# Lecture notes: a nanobody on ferrous iron transport protein A

The target was ferrous iron transport protein A from the bacterium Verrucomicrobia bacterium ADurb.Bin122, a small protein whose family is associated with bacterial uptake of ferrous iron. The sequence used may be one domain of it.

Target sequence: MTTPTSAPSVLAGQPVGTRVRITAIDLPPDILQRLLEMGLAIGAECIVVRYAPLGDPLQIRVRGSNLAIRRSEAACIHVAAAS

The binder was a nanobody of 126 residues, numbered here sequentially along the chain.

Starting design: QVQLQESGGGLVMTGGSLRLSCAVSGRTSSIKIMAWFRQAPGKEREFVSGMGLVEGRTYSADSVKDRFTISRDKTKNTVYLQMNSLKPEDTAVYYCAAATLPFLSPTKDPEDYDYWGQGTQVTVSS

The two are predicted to dock like this:
Amino acid sequence: MTTPTSAPSVLAGQPVGTRVRITAIDLPPDILQRLLEMGLAIGAECIVVRYAPLGDPLQIRVRGSNLAIRRSEAACIHVAAAS
Amino acid sequence: QVQLQESGGGLVMTGGSLRLSCAVSGRTSSIKIMAWFRQAPGKEREFVSGMGLVEGRTYSADSVKDRFTISRDKTKNTVYLQMNSLKPEDTAVYYCAAATLPFLSPTKDPEDYDYWGQGTQVTVSS
């Protein structure tokens, strides 16, 4: 288990309405492949649409399509503000 | 509005087979995931098998993955659960469930499913 020296921005916990760009993906190969098939590659932008009532999963929008992502998965997707 | 109707339950001997059906009606194009859950007396509802309807990937609980197969007939808007090599432990009410939001990883949590059938009883005797 690693603890970052500074907290890098990850998709998990981003506020609703935030547009972000994927900068790195640290997920197992089979999950990574599904993410790429759904259009969420490095450099892709997405918008956080909502969180389920218990805070997990979160729903994002990528190129007009909605996708639910577990908070634990989203914590492994690194992002930067897309503006 | 989506309606789910299970059928095909019944009594079967240990080692036998059953095929459950879940007929889907209403706004069927909104459904992205179909799954089967089961609930034995005195126990919580547990995930059995699920399928993403766009990509066709299937996932099953470890306890049934070698014996149960989820499948779909697109022309009939029907999802099936083929149950082989049945054991007394498989005795439960089986529920069909549907979700309108696709997941990156297959969801096994009942709270992620938006629509539920009424259930069909499966009883496996010695």

Every structure and every binding outcome in these notes was computed; none was measured at the bench.

In the starting model, the nanobody sat mainly on its third loop, CDR3, with help from CDR2. The target offered a greasy strand (L67, A68, I69), a helical patch (I31, R34, L35, E73) and charged residues around them, notably R70 and D56. Binder L104 reached deepest, packing on I31, R34, L35, I69 and E73, while its backbone hydrogen-bonded to R34 and A68. Beside it, L101, P102 and F103 lay along the strand and nearby loops. S105 hydrogen-bonded to E73, T107 hydrogen-bonded to R70, and D112 formed a salt bridge with R70. From CDR2, E55 paired with R34, while R57 packed on that same arginine despite the like charge.

Each round below tested one or two mutations on the working design, meaning the best found so far.

1. The first round combined F103→S and T107→P, both in CDR3. F103 had packed on P57, A68 and R70, with a backbone hydrogen bond to R34; T107 had hydrogen-bonded to R70. The pair was predicted to hurt binding badly, so the working design stayed as it was. Neither new residue could be placed with confidence. A likely factor is that serine is too small and polar to replace the phenylalanine's packing, but proline also removed a hydrogen-bonding side chain, and the two effects cannot be separated.

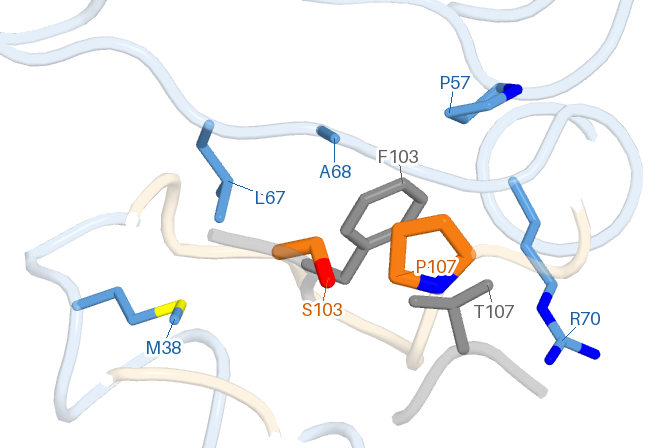
Close-up of F103→S and T107→P, with the old side chains gray, the new ones orange, and target residues M38, P57, L67, A68 and R70 blue. The close-ups each come from a single predicted structure, whose polar contacts are dashed; the discussion ignores those that don't recur across predictions.

2. The next mutation was D109→R, in CDR3. The aspartate had made only slight contact with target R70. Put simply, the change was predicted to make the binder stick to the target much more tightly, and R109 entered the working design. The arginine formed a salt bridge with D56 and packed on R70, despite the like charge there. The gain probably came from the new pairing with D56. It outweighed some losses in the model, including the salt bridge between E55 and R34.

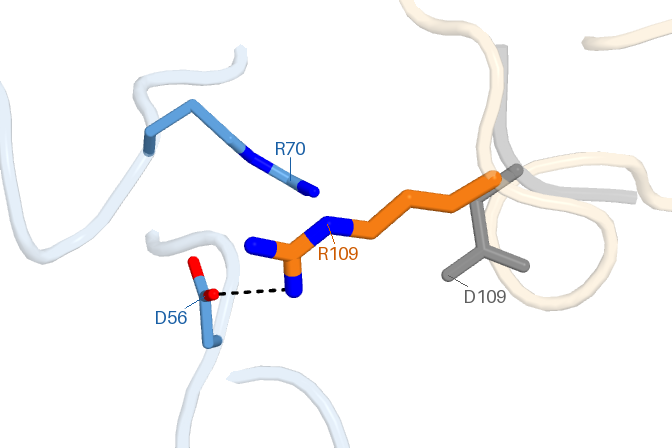
Close-up of D109→R beside target residues D56 and R70.

3. Attention moved to CDR2 with R57→A. In the working design, R57 sat close to target R34, positive against positive. Carrying alanine here, the binder was predicted to be about unchanged in binding relative to the working design, which was kept. A57 had no steady contact with the target, while F103 regained its packing on R70. Removing a like charge may have roughly offset the loss of a large side chain.

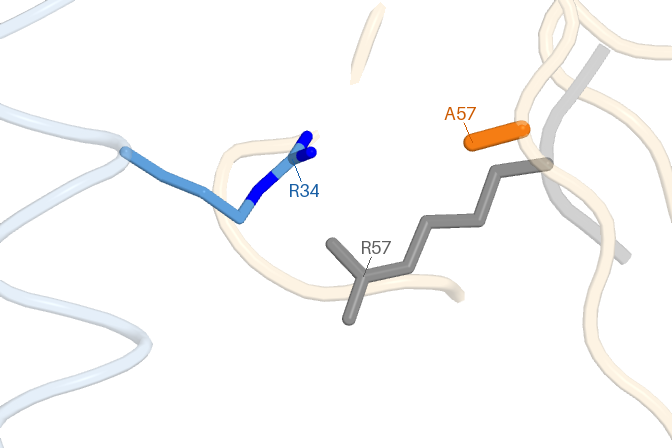
Close-up of R57→A beside target residue R34.

4. This round paired L101→F with R109→A. L101 packed on Q59 and A68; R109 held the salt bridge with D56 and lay against R70. The predicted affinity flag read down, by a wide margin, and the working design was retained. Neither replacement had a trustworthy position in the model. Alanine carries no charge to pair with D56, which may explain part of the loss; the share due to the bulkier F101 is unknown.

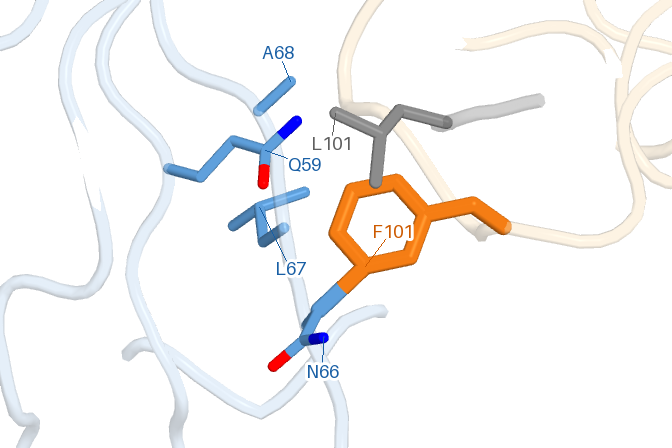
Close-up of L101→F with target residues Q59, N66, L67 and A68.

5. Next came P102→M with T107→W. P102 shared a backbone-to-backbone hydrogen bond with A68, and T107 made only light contact with R70. With both mutations applied, contact with the target was predicted to weaken severely, and the working design did not change. The model gave no reliable placement for either side chain. Tryptophan is far bulkier than threonine and may not have fitted, but methionine's part cannot be judged separately.

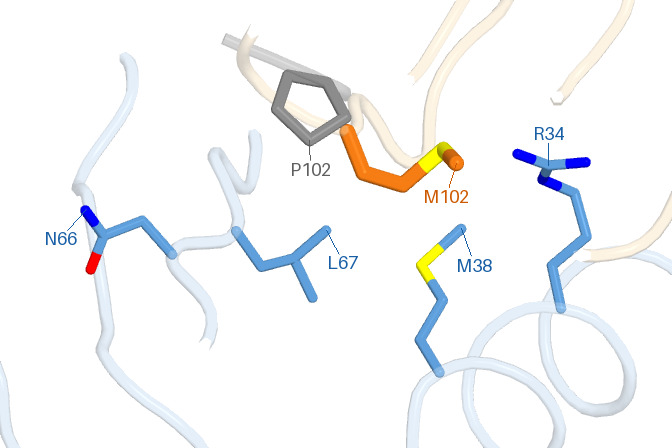
Close-up of P102→M with target residues R34, M38, N66 and L67.

6. D112→E was a small step on paper: the same charge on a side chain one carbon longer. D112 formed a salt bridge with R70. Placed in the working design, the mutation was predicted to shift binding strongly in the unfavorable direction, and it was not adopted. E112 still paired with R70, and S105 and the backbone of P106 gained hydrogen bonds to that arginine, but R109 no longer packed on it. The extra length may have disturbed the crowded surroundings of R70; the contact changes alone do not account for so large a drop.

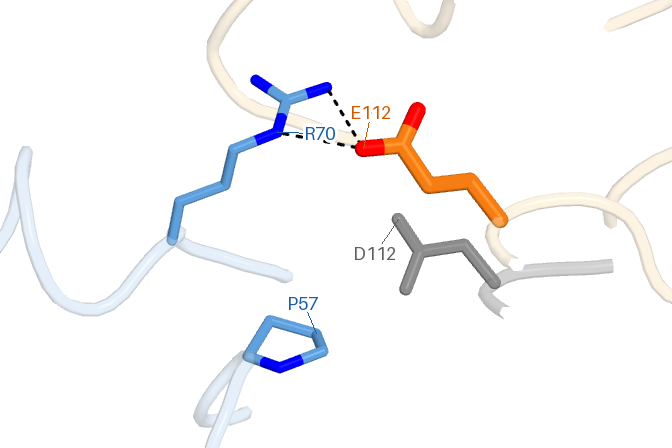
Close-up of D112→E with target residues P57 and R70.

7. Two leucines were changed together, L101→M and L104→M. L101 packed on Q59 and A68, while L104 filled the pocket formed by I31, R34, L35, I69 and E73 and made backbone hydrogen bonds to R34 and A68. The double change was predicted to hurt binding greatly, leaving the working design in place. Neither methionine settled into a dependable pose. Both are still greasy, so loss of hydrophobic character is not the obvious cause; methionine's more flexible chain may have suited these sites less well.

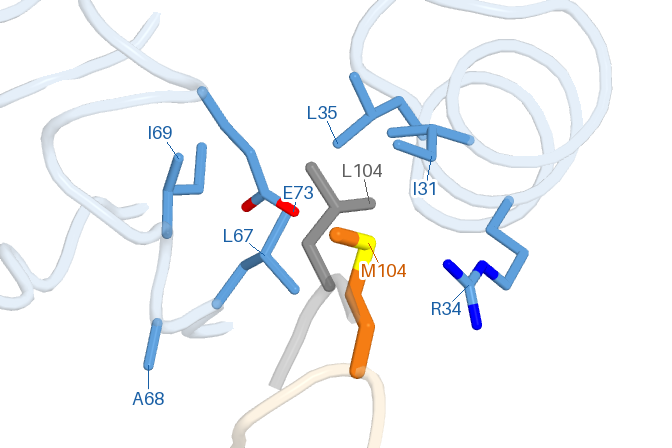
Close-up of L104→M with target residues I31, R34, L35, L67, A68, I69 and E73.

8. L101→M returned, this time with R109→Y. L101 again packed on Q59 and A68, and R109 provided the salt bridge with D56 and packing on R70. Put simply, this pair was predicted to make the binder stick to the target much less tightly, and the working design stood. Both new side chains lacked a credible placement. Tyrosine cannot supply the positive charge that met D56, a plausible contributor, though M101 may have added to the damage.

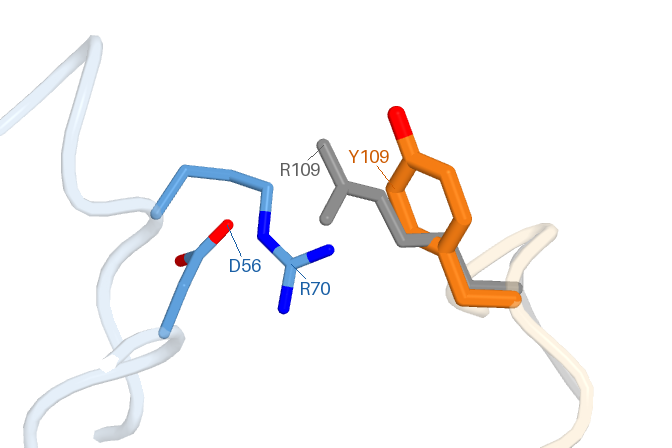
Close-up of R109→Y, laid onto the earlier design's pose, with target residues D56 and R70.

9. E55→F in CDR2 was combined with L101→V in CDR3. E55 had no steady contact with the target by this stage, and L101 packed on Q59 and A68. Carrying both, the binder was predicted to be improved relative to the working design, and both were carried forward. V101 packed on Q59, N66, L67 and A68; F55 lightly touched E37 and M38; F103 packed on R70 again. The smaller valine may have fitted more closely along the strand, but the pair was never split, so neither mutation can claim the gain.

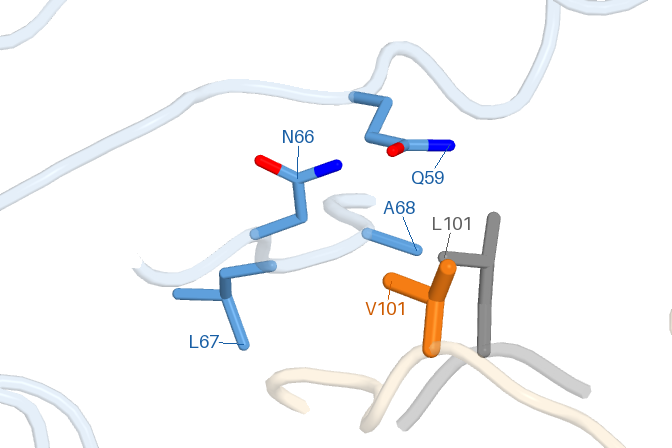
Close-up of L101→V with target residues Q59, N66, L67 and A68.

10. F103→I was tried with D112→Q. F103 packed on P57, A68 and R70, and D112 held its salt bridge with R70. The predicted affinity flag was down, and far down, so both original residues remained. No firm pose emerged for either replacement. Glutamine has no charge with which to pair with R70, and isoleucine has no aromatic ring; either loss could have mattered.

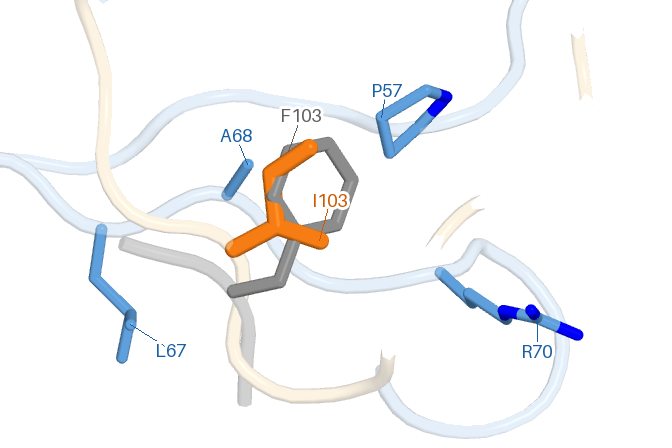
Close-up of F103→I with target residues P57, L67, A68 and R70.

11. P102→I and L104→Y came next. P102 packed on L67 and shared its backbone hydrogen bond with A68; L104 occupied the greasy pocket and hydrogen-bonded through its backbone to R34 and A68. With these mutations applied, contact was predicted to weaken drastically, and the working design held. Neither residue could be positioned confidently. Tyrosine is larger than leucine and carries a polar hydroxyl, a poor match for a greasy pocket, though I102 may also have contributed.

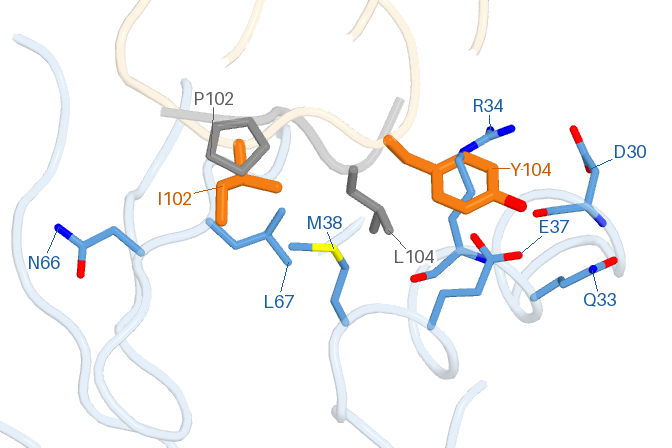
Close-up of P102→I and L104→Y, laid onto the earlier design's pose, with target residues D30, Q33, R34, E37, M38, N66 and L67.

12. I33→T tested a CDR1 residue with no steady contact with the target. In the working design, it was predicted to shift binding strongly in the unfavorable direction, and I33 was kept. T33 touched nothing on the target either; the only noted change was that F103 stopped packing on R70. The contacts do not explain a loss of this size. An indirect effect within the nanobody is possible, but remains a guess.

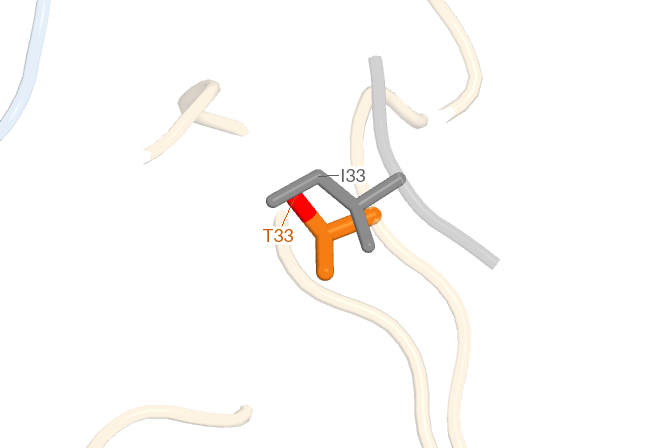
Close-up of I33→T, where no target residue lies close enough to be drawn.

13. F55→L was paired with F103→M. F55 lightly touched E37 and M38, and F103 packed on P57, A68 and R70. The combination was predicted to hurt binding heavily, and the working design was unchanged. L55 packed on E37, while M103 kept P57 and A68 but lost R70; L104 also lost its backbone hydrogen bond to R34. Methionine lacks the aromatic face that phenylalanine offered R70, which may be part of the reason, but the two mutations cannot be told apart.

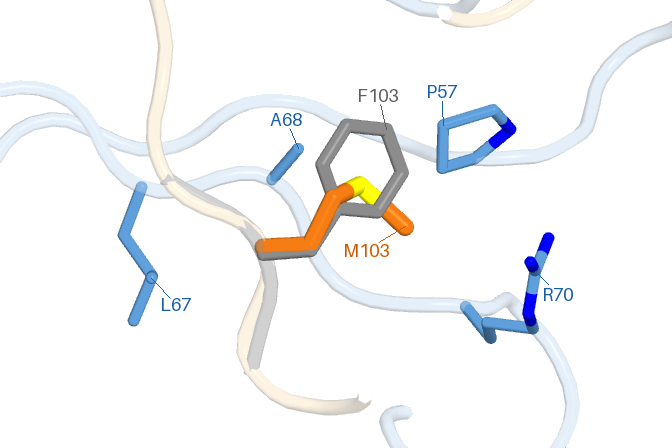
Close-up of F103→M with target residues P57, L67, A68 and R70.

14. R57→I revisited CDR2. R57 now lay near R34, like charge to like charge, but also formed a salt bridge with E37. Put simply, the mutation was predicted to make the binder stick to the target more tightly, and I57 joined the working design. It packed on R34, and neighboring F55 now packed on R34 and L67. The likely reason is that isoleucine removed the like charge while adding greasy surface, something alanine was too small to do.

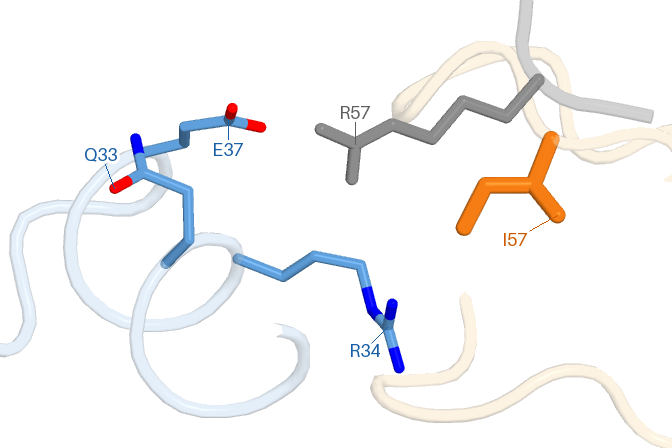
Close-up of R57→I with target residues Q33, R34 and E37.

15. D112→E was tried again in the updated background, where D112 still formed its salt bridge with R70. Carrying it, the binder was predicted to be impaired relative to the working design, a plain loss, and D112 stayed. E112 kept the salt bridge, while L104 lost its packing on L67. Again charge was preserved, so the longer side chain is the likely suspect, though the contacts give only a partial account.

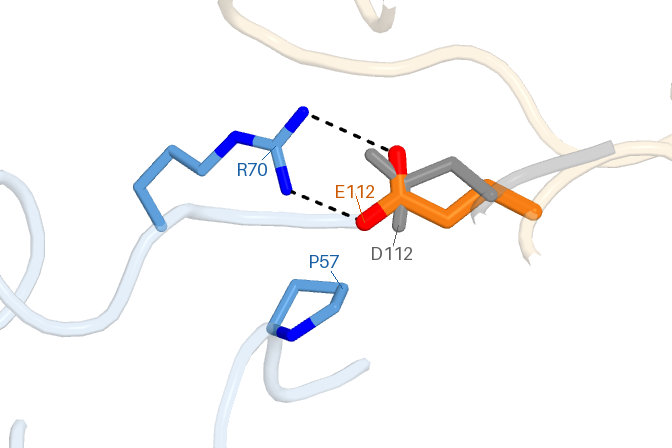
Close-up of D112→E with target residues P57 and R70.

16. L104→S changed the deepest contact on its own. L104 packed on I31, R34, L35, L67, I69 and E73, with backbone hydrogen bonds to R34 and A68. The predicted affinity flag read down by a large margin, and L104 was retained. S104 had no dependable pose. A small, polar serine could hardly replace leucine's greasy packing, which probably explains much of the loss.

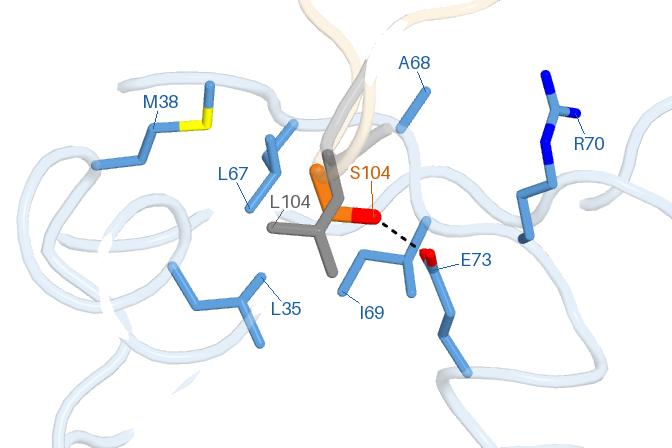
Close-up of L104→S with target residues L35, M38, L67, A68, I69, R70 and E73.

The best design overall was therefore the one reached in round 14, carrying D109→R, E55→F, L101→V and R57→I. It was predicted to bind far better than the starting design, with a confidently modelled interface.

Final design: QVQLQESGGGLVMTGGSLRLSCAVSGRTSSIKIMAWFRQAPGKEREFVSGMGLVFGITYSADSVKDRFTISRDKTKNTVYLQMNSLKPEDTAVYYCAAATVPFLSPTKRPEDYDYWGQGTQVTVSS

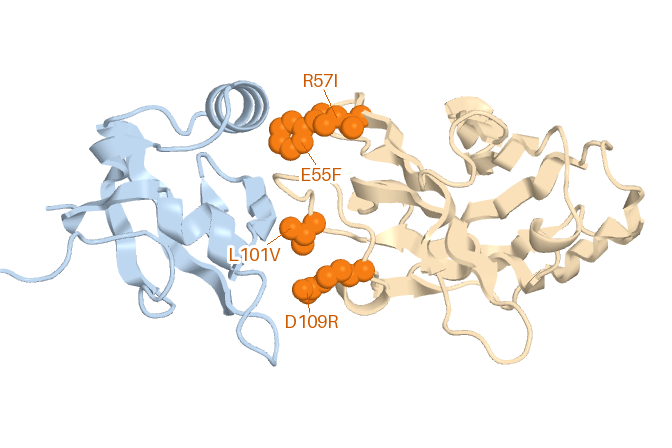
The whole final complex, with the target pale blue, the binder pale orange, and the side chains that differ from the start shown as orange spheres.

What does this target want from a binder? The predictions favor a greasy CDR3 center framed by well-placed charges. Position 104 needs leucine: serine alone was predicted to be very costly, and methionine and tyrosine failed in pairs. At 101, valine appeared in a better pair, while phenylalanine and methionine appeared only in poor ones, so a compact greasy residue is a reasonable but unproven choice. Phenylalanine at 103 and proline at 102 are best left alone, though every alternative there was tested alongside another mutation. The same caution covers threonine at 107.

Around that center, position 109 favors a positive side chain that can reach D56, even with R70 nearby. Position 112 favors aspartate specifically, since glutamate lost ground twice while keeping the salt bridge with R70. In CDR2, position 57 favors a greasy side chain against R34; alanine there was merely neutral. Phenylalanine at 55 fits beside it, but its own contribution was not isolated. Finally, I33 deserves protection although it touches nothing on the target: a residue outside the contact surface can still matter to the prediction.